User: The target is a nuclear transport factor 2 family protein: MNDDIKAIEAATWTYLDGLYEGDVEKLASVFHPTSALTQSLDGELKVVPRENWFEAVRGRKSPKEAGLERGDHVLAIDLVGPSMALVKVKCQMPPRYFTDLLSFLKVDGKWVVAQKVFMTETGK

The starting nanobody, numbered sequentially like the target, is: EVQLVESGGGLVQPGRSLTLSCAASGFTVSTNFMGWYRQAPGKQRELVAAIYGDDTHYADSVKGRFTISRDNAKNSIYLQMNSLRPEDTALYYCAAELLKTLGFYWGQGTQVTVSS

Folding the sequences together gives this model.
């Protein structure tokens, strides 16, 4: 449904804005309290719960405060039925470059991120 | 336990050079984000240089004058500061963000003062 895609896209940009600004309230409006950030590092699964991630965001200068160049791209929104979607984004905090897979679910009428699986890359 | 220990600060004349060092323990510098930040009196802390993998980033104000580098065997990072100016006077901090935990850590800082 176009309304669902627009809502998912808006939530994705709220996430990207929150990340750039270091705005934990924006991040909390998108990421479910039970969510985590998950990656494979050296073949091992690493899981960072949302609240631990928020501590890191609070403890650093945001990308905006650090003057880092923003380079956000929403590459795909794959809506699956009435209540699930996958969103692929690229963003950056130079010299780090990220690819995120955001797993969205519709919970109580609202689209939220249930899980972020991501990778960190170097260079372009 | 994560620790970052800066050294190499001092008083120097304009146009001279300094090298700052940051020795890290409790994690590996080569596989994590590492950066140098500075805070001048009355100003907010700002990013000066960062390194991740083989890539670097510099603030516009220091490009061409400062070079960040890493020595994996010593688990340390460095900031080579050339052509120093009075406006480079600041407390310089080493920082790390660990990929495994996303934890962010600061050192205690080392003072650089550039004056005639």
């Amino acid at each position: 449904m176009n309304d669902d895609i627009k809502a998912i896209e808006a939530a994705t940009w709220t996430y990207l804005d929150g990340l750039y600004e270091g705005d934990v309230e924006k991040l909390a409006s998108v990421f479910h309290p039970t969510s985590a950030l998950t990656q494979s590092l050296d073949g091992e699964l690493k899981v960072v719960p949302r609240e631990n991630w928020f501590e890191a965001v609070r403890g650093r200068k945001s990308p905006k405060e650090a003057g880092l160049e923003r380079g956000d791209h929403v590459l795909a929104i794959d809506l699956v039925g009435p209540s699930m979607a996958l969103v692929k984004v690229k963003c950056q905090m130079p010299p780090r470059y990220f690819t995120d897979l955001l797993s969205f679910l519709k919970v109580d009428g609202k689209w939220v991120v249930a899980q972020k699986v991501f990778m960190t890359e170097t260079g372009k | 336990e994560v620790q970052l220990v800066e050294s190499g600060g001092g008083l120097v004349q304009p146009g001279r050079s300094l090298t700052l060092s940051c020795a890290a323990s409790g994690f590996t510098v080569s596989t994590n984000f590492m950066g140098w930040y500075r805070q001048a009196p009355g100003k907010q802390r700002e990013l000066v240089a960062a390194i991740y993998g083989d890539d670097t980033h510099y603030a516009d104000s220091v490009k061409g004058r400062f070079t960040i580098s890493r020595d994996n065997a010593k688990n340390s990072i460095y900031l080579q500061m050339n052509s120093l100016r009075p406006e480079d006077t600041a407390l310089y901090y080493c920082a790390a963000e660990l990929l495994k935990t996303l934890g962010f850590y600061w050192g205690q800082g080392t003072q650089v003062t550039v004056s005639s």

Expert: All structures and outcomes here are computed predictions, with no experimental testing behind them.

User: What do G53K and D55G do to the nanobody?

Expert: Predicted affinity increases, and this candidate becomes the template. Binder D55 lies against target T122 and hydrogen-bonds to the G123 backbone. Glycine gives up that bond, but neighbouring binder D54 gains one to T122. Position 53 only grazes the target either way. Neither change can be credited alone.

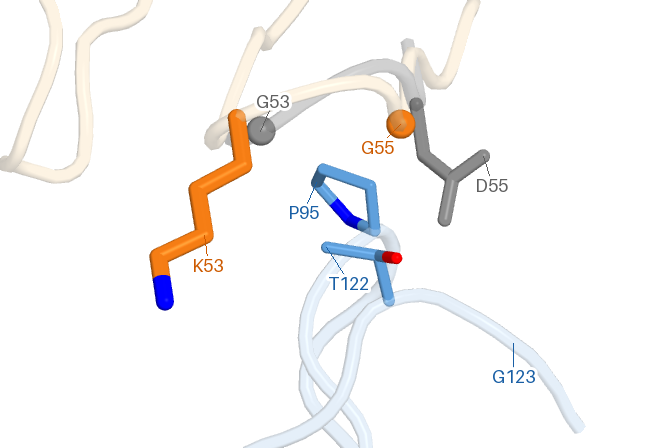
D55G and G53K beside target P95, T122 and G123, with old side chains gray, new ones orange and target residues blue. These views use one predicted model apiece and draw its polar contacts as dashes; a bond that most other predictions lack is treated as absent in the text.

User: What about Y52N with G103Y?

Expert: This candidate scores far below the template and is dropped. It has no reliable docked position. Losing binder Y52's ring, which rests on target R96, T120 and T122, is a plausible cause, though G103Y may contribute.

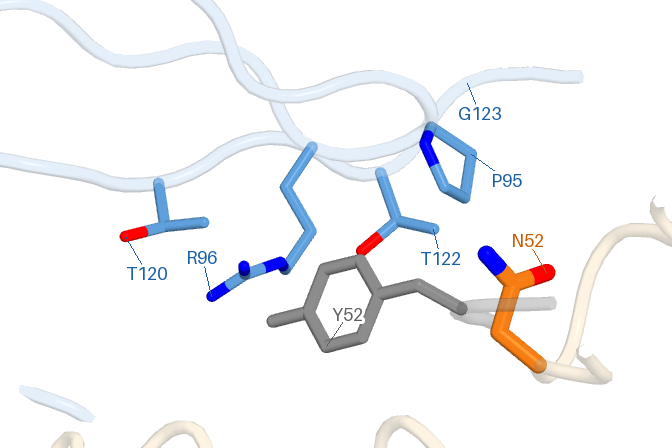
Y52N near target R96, T120 and T122.

User: And G103W with F104Q?

Expert: The modelled interaction gets stronger, so both are kept. Tryptophan reaches target E55, where glycine only brushed A56. Glutamine preserves phenylalanine's contact with target R60, and its amide adds a hydrogen bond to the K61 backbone. These gains may outweigh two losses: binder L102's contact with target L37, and binder W106's bond to target G59.

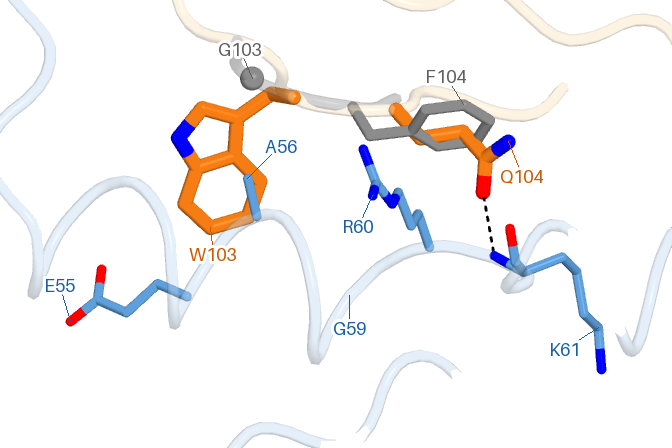
F104Q and G103W beside target E55, R60 and K61.

User: How do I51F and T56Y fare?

Expert: Computed binding is about the same, and the template stays. Both positions only skim target P95, even with aromatic rings, while binder A50 loses its contact with that proline.

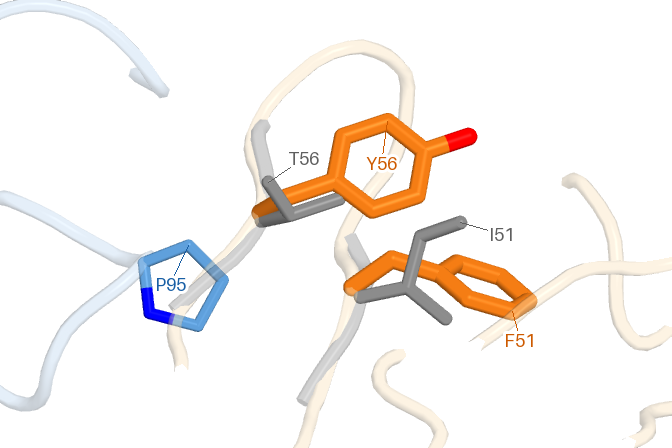
T56Y and I51F near target P95.

User: What happens with F33P and Y52L?

Expert: Predicted affinity decreases sharply, so neither is kept. In the template, binder F33 covers target P95 and R96, and binder Y52 also meets R96. With both rings replaced, no dependable complex emerges. Both candidates lacking Y52 fare badly, suggesting it matters, though neither isolates it.

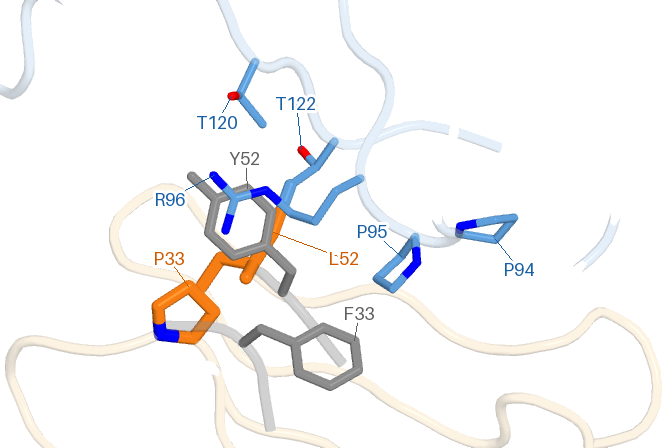
Y52L and F33P beside target P95, R96, T120 and T122.

User: And G55L alone?

Expert: This is expected to be a weaker binder, so glycine stays. Leucine reaches target Y97 and G123, but target T122 loses both its contact with binder Y52 and its hydrogen bond with binder D54. Bulk here seems to unsettle the neighbouring CDR2 residues.

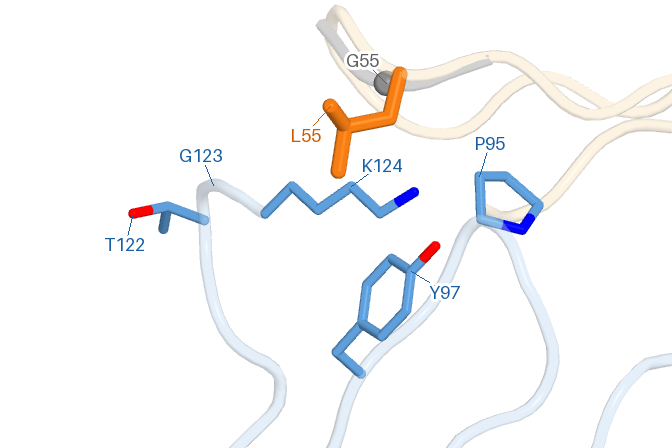
G55L among target Y97, T122 and G123.

User: What does F33L do?

Expert: Computed binding goes up, and L33 joins the template. Leucine meets target P95 and R96 as phenylalanine does, so a ring appears unnecessary. Binder Y37 gains contact with target K61, while binder L47 and L99 lose backbone hydrogen bonds. These contacts do not clearly explain the improvement.

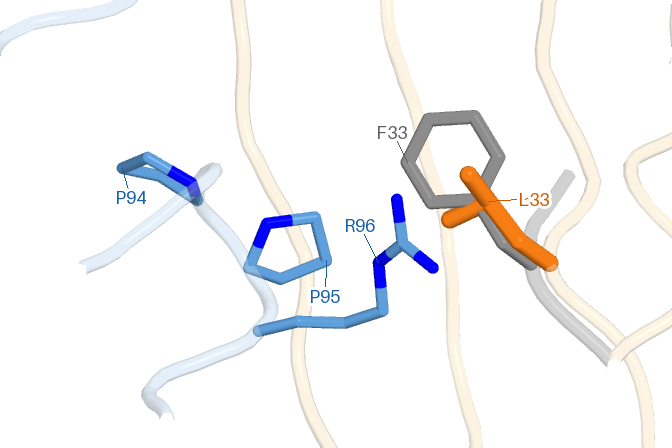
F33L against target P94, P95 and R96.

User: What if L33F comes with L99S?

Expert: The candidate scores level with the template and is set aside. Serine keeps leucine's contact with target L41 and restores a backbone hydrogen bond to target Q39. Since L33F reverses a favorable change, serine may be offsetting that cost.

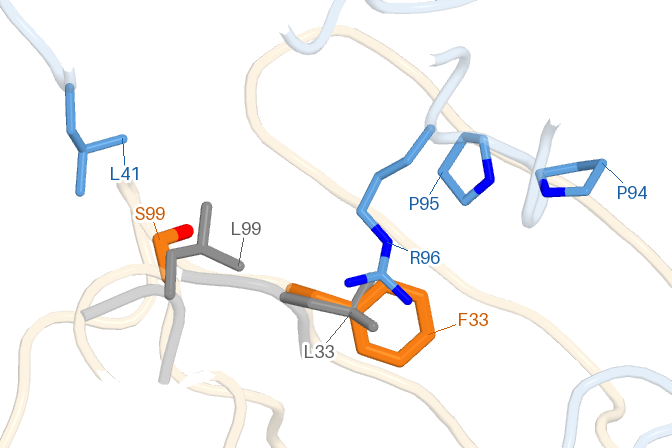
L33F and L99S near target L41, P95 and R96.

User: How about D54Y and L99M?

Expert: Predicted affinity hardly moves, so the template stands. Methionine extends beyond target L41 to R96 and T120, but tyrosine forfeits the hydrogen bond to target T122, and binder L102 leaves target W53. Gains and losses may cancel.

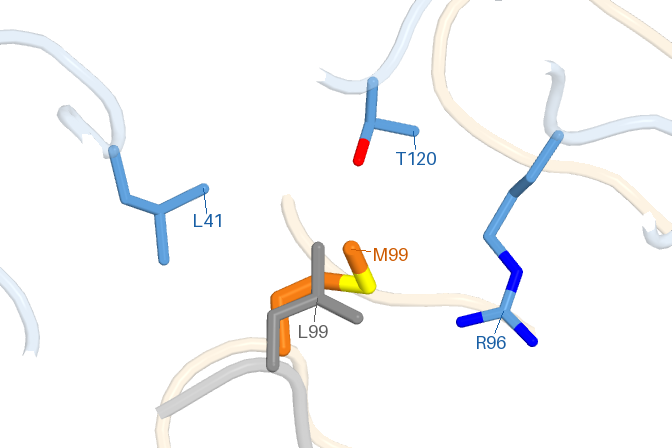
L99M beside target L41, R96 and T120.

User: And H57Y with L99T?

Expert: The modelled interaction is about as strong as before, and neither is adopted. Tyrosine, like histidine, lays a ring against target L68, P94 and P95, while threonine maintains the contact with target L41.

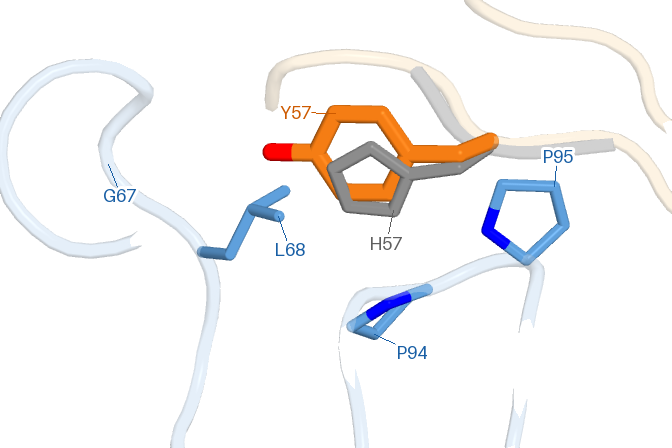
H57Y against target L68, P94 and P95.

User: What comes of T31V and L102F?

Expert: Computed binding holds steady, as does the template. Phenylalanine adds target L37 and F118 to leucine's V48 and W53, and binder L99 regains its bond to target Q39. Position 31 remains marginal, near target D42. Filling more of the hydrophobic patch brings no evident benefit.

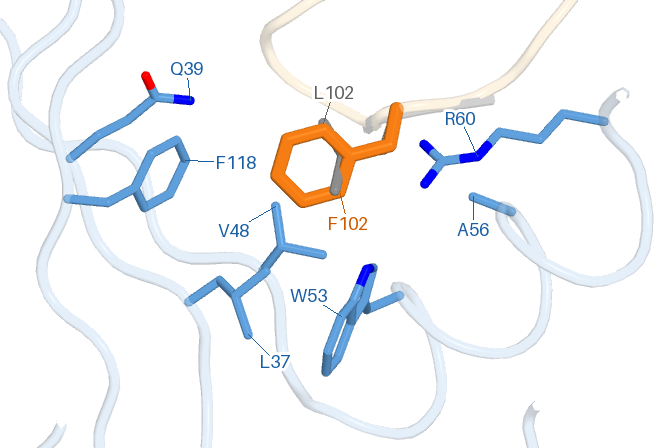
L102F among target L37, V48, W53 and F118.

User: What about L99S with W103K?

Expert: This candidate scores above the template and replaces it. Serine stays against target L41, and its backbone hydrogen-bonds to target Q39. Lysine keeps tryptophan's contact with target A56 but not E55. A small residue at 99 may help the backbone settle, and a positive charge may suit the nearby glutamate, but their shares are unresolved.

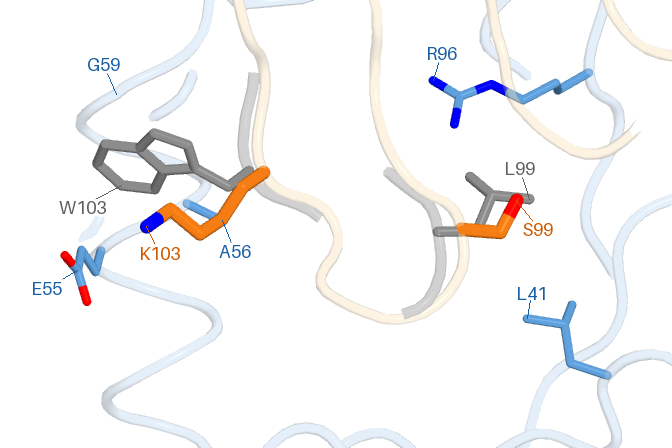
L99S and W103K near target L41, E55 and A56.

User: And L102F with K103L?

Expert: Predicted affinity is essentially unchanged, so the template remains. Phenylalanine again adds target L37 and F118 without apparent reward. Leucine sits on target A56 as lysine does, suggesting that charge at 103 is not essential.

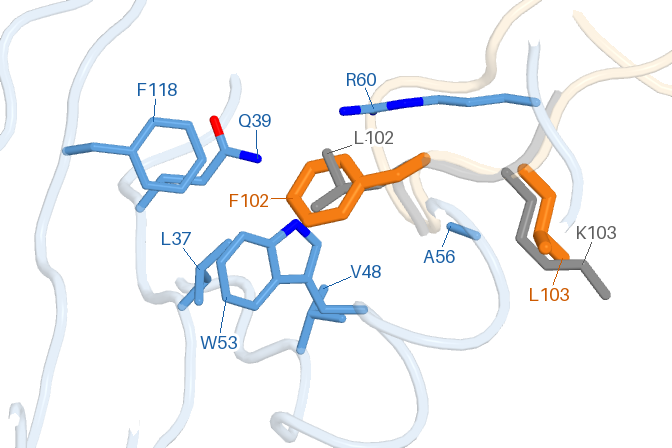
L102F and K103L beside target L37, W53, A56 and F118.

User: How do G55Y and K103N compare?

Expert: The modelled interaction gets weaker, and both are discarded. Tyrosine presses against target T122 and G123, while binder D54 loses its bond to T122, echoing G55L. Asparagine also largely withdraws from target A56, so either change could be responsible.

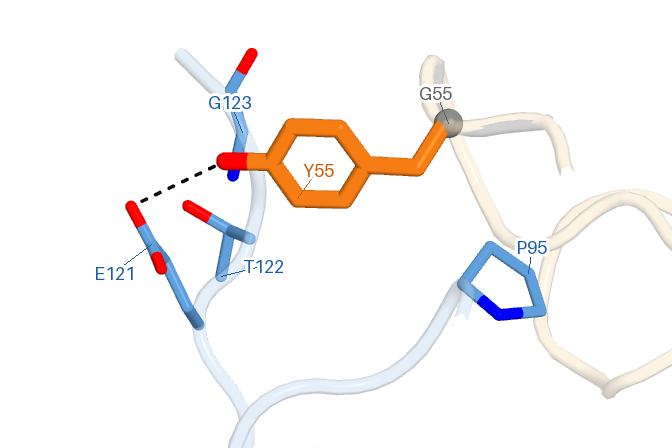
G55Y near target P95, T122 and G123.

User: What do E97D and S99T do?

Expert: Computed binding goes down, leaving the template in place. Binder E97 forms salt bridges with target R60 and R96. Aspartate has the same charge but, one carbon shorter, apparently cannot reach well enough. Threonine also loses the backbone bond to target Q39, and binder Y52 slips off target T120.

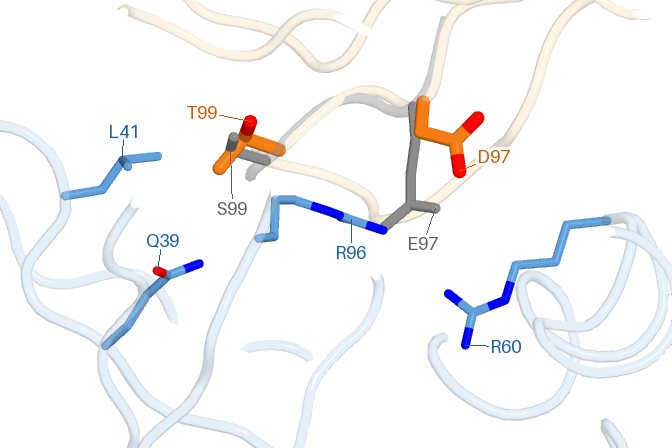
S99T and E97D among target Q39, L41, R60 and R96.

User: And I51M with E97S?

Expert: The pair scores below the template and is not kept. Position 51 still only grazes target P95, while the short, neutral serine finds no lasting partner. Losing the salt bridges to target R60 and R96 is the likely cost.

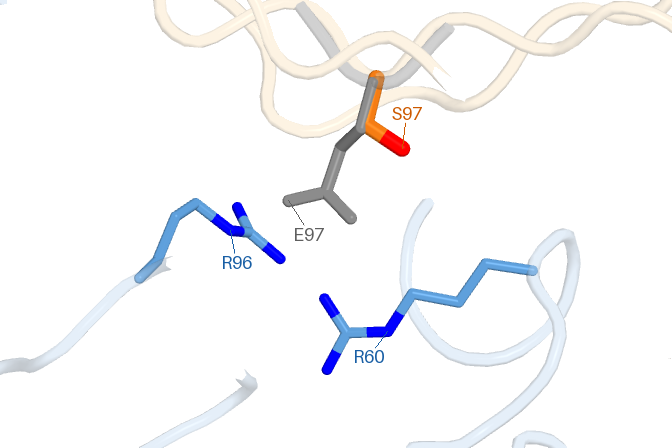
E97S beside target R60 and R96.

User: What about L33F with E97Y?

Expert: This is expected to be a much weaker binder, and the template stays. The candidate cannot be placed reliably on the target. Binder F33 is tolerated in earlier candidates, so suspicion falls mainly on putting a bulky, uncharged ring where glutamate pairs with the target's arginines.

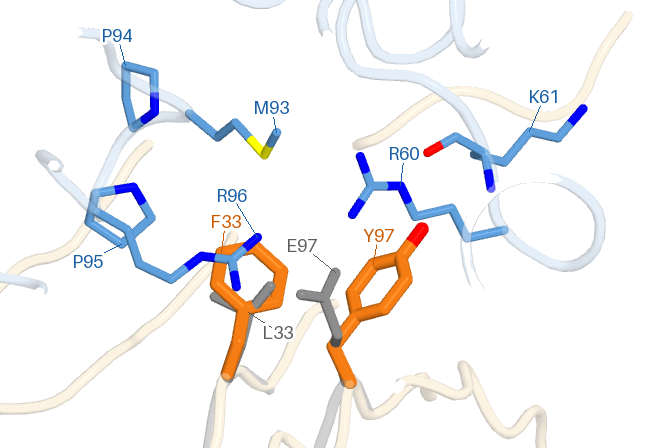
E97Y and L33F laid onto the template's pose, near target R60, P95 and R96.

User: Which design ranks highest overall?

Expert: The template carrying F33L, G53K, D55G, L99S, G103K and F104Q scores far above the start, with a confidently predicted interface: EVQLVESGGGLVQPGRSLTLSCAASGFTVSTNLMGWYRQAPGKQRELVAAIYKDGTHYADSVKGRFTISRDNAKNSIYLQMNSLRPEDTALYYCAAELSKTLKQYWGQGTQVTVSS

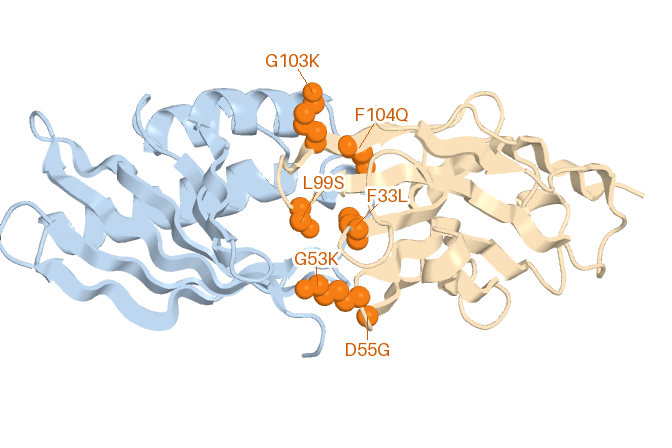
The whole final complex, with the target pale blue, the binder pale orange and side chains that differ from the start as orange spheres.

User: What does this target want from a binder?

Expert: In CDR3, the predictions favor glutamate at 97, with the charge and reach to bridge target R60 and R96. They also favor serine at 99, its backbone bonded to target Q39, and a hydrophobic residue at 102 against target V48 and W53, where leucine suffices. Lysine or leucine at 103 suits target A56, and glutamine at 104 bonds to the backbone of target K61.

Around target P95 and R96, they favor leucine over phenylalanine at binder 33, tyrosine at 52, and histidine or tyrosine at 57. Glycine at 55 appears to let binder D54 bond to target T122.

The predictions argue against shortening or neutralizing binder E97, adding bulk at 55 and, less certainly, replacing Y52. Larger side chains that merely touch more of the target do not reliably raise predicted affinity.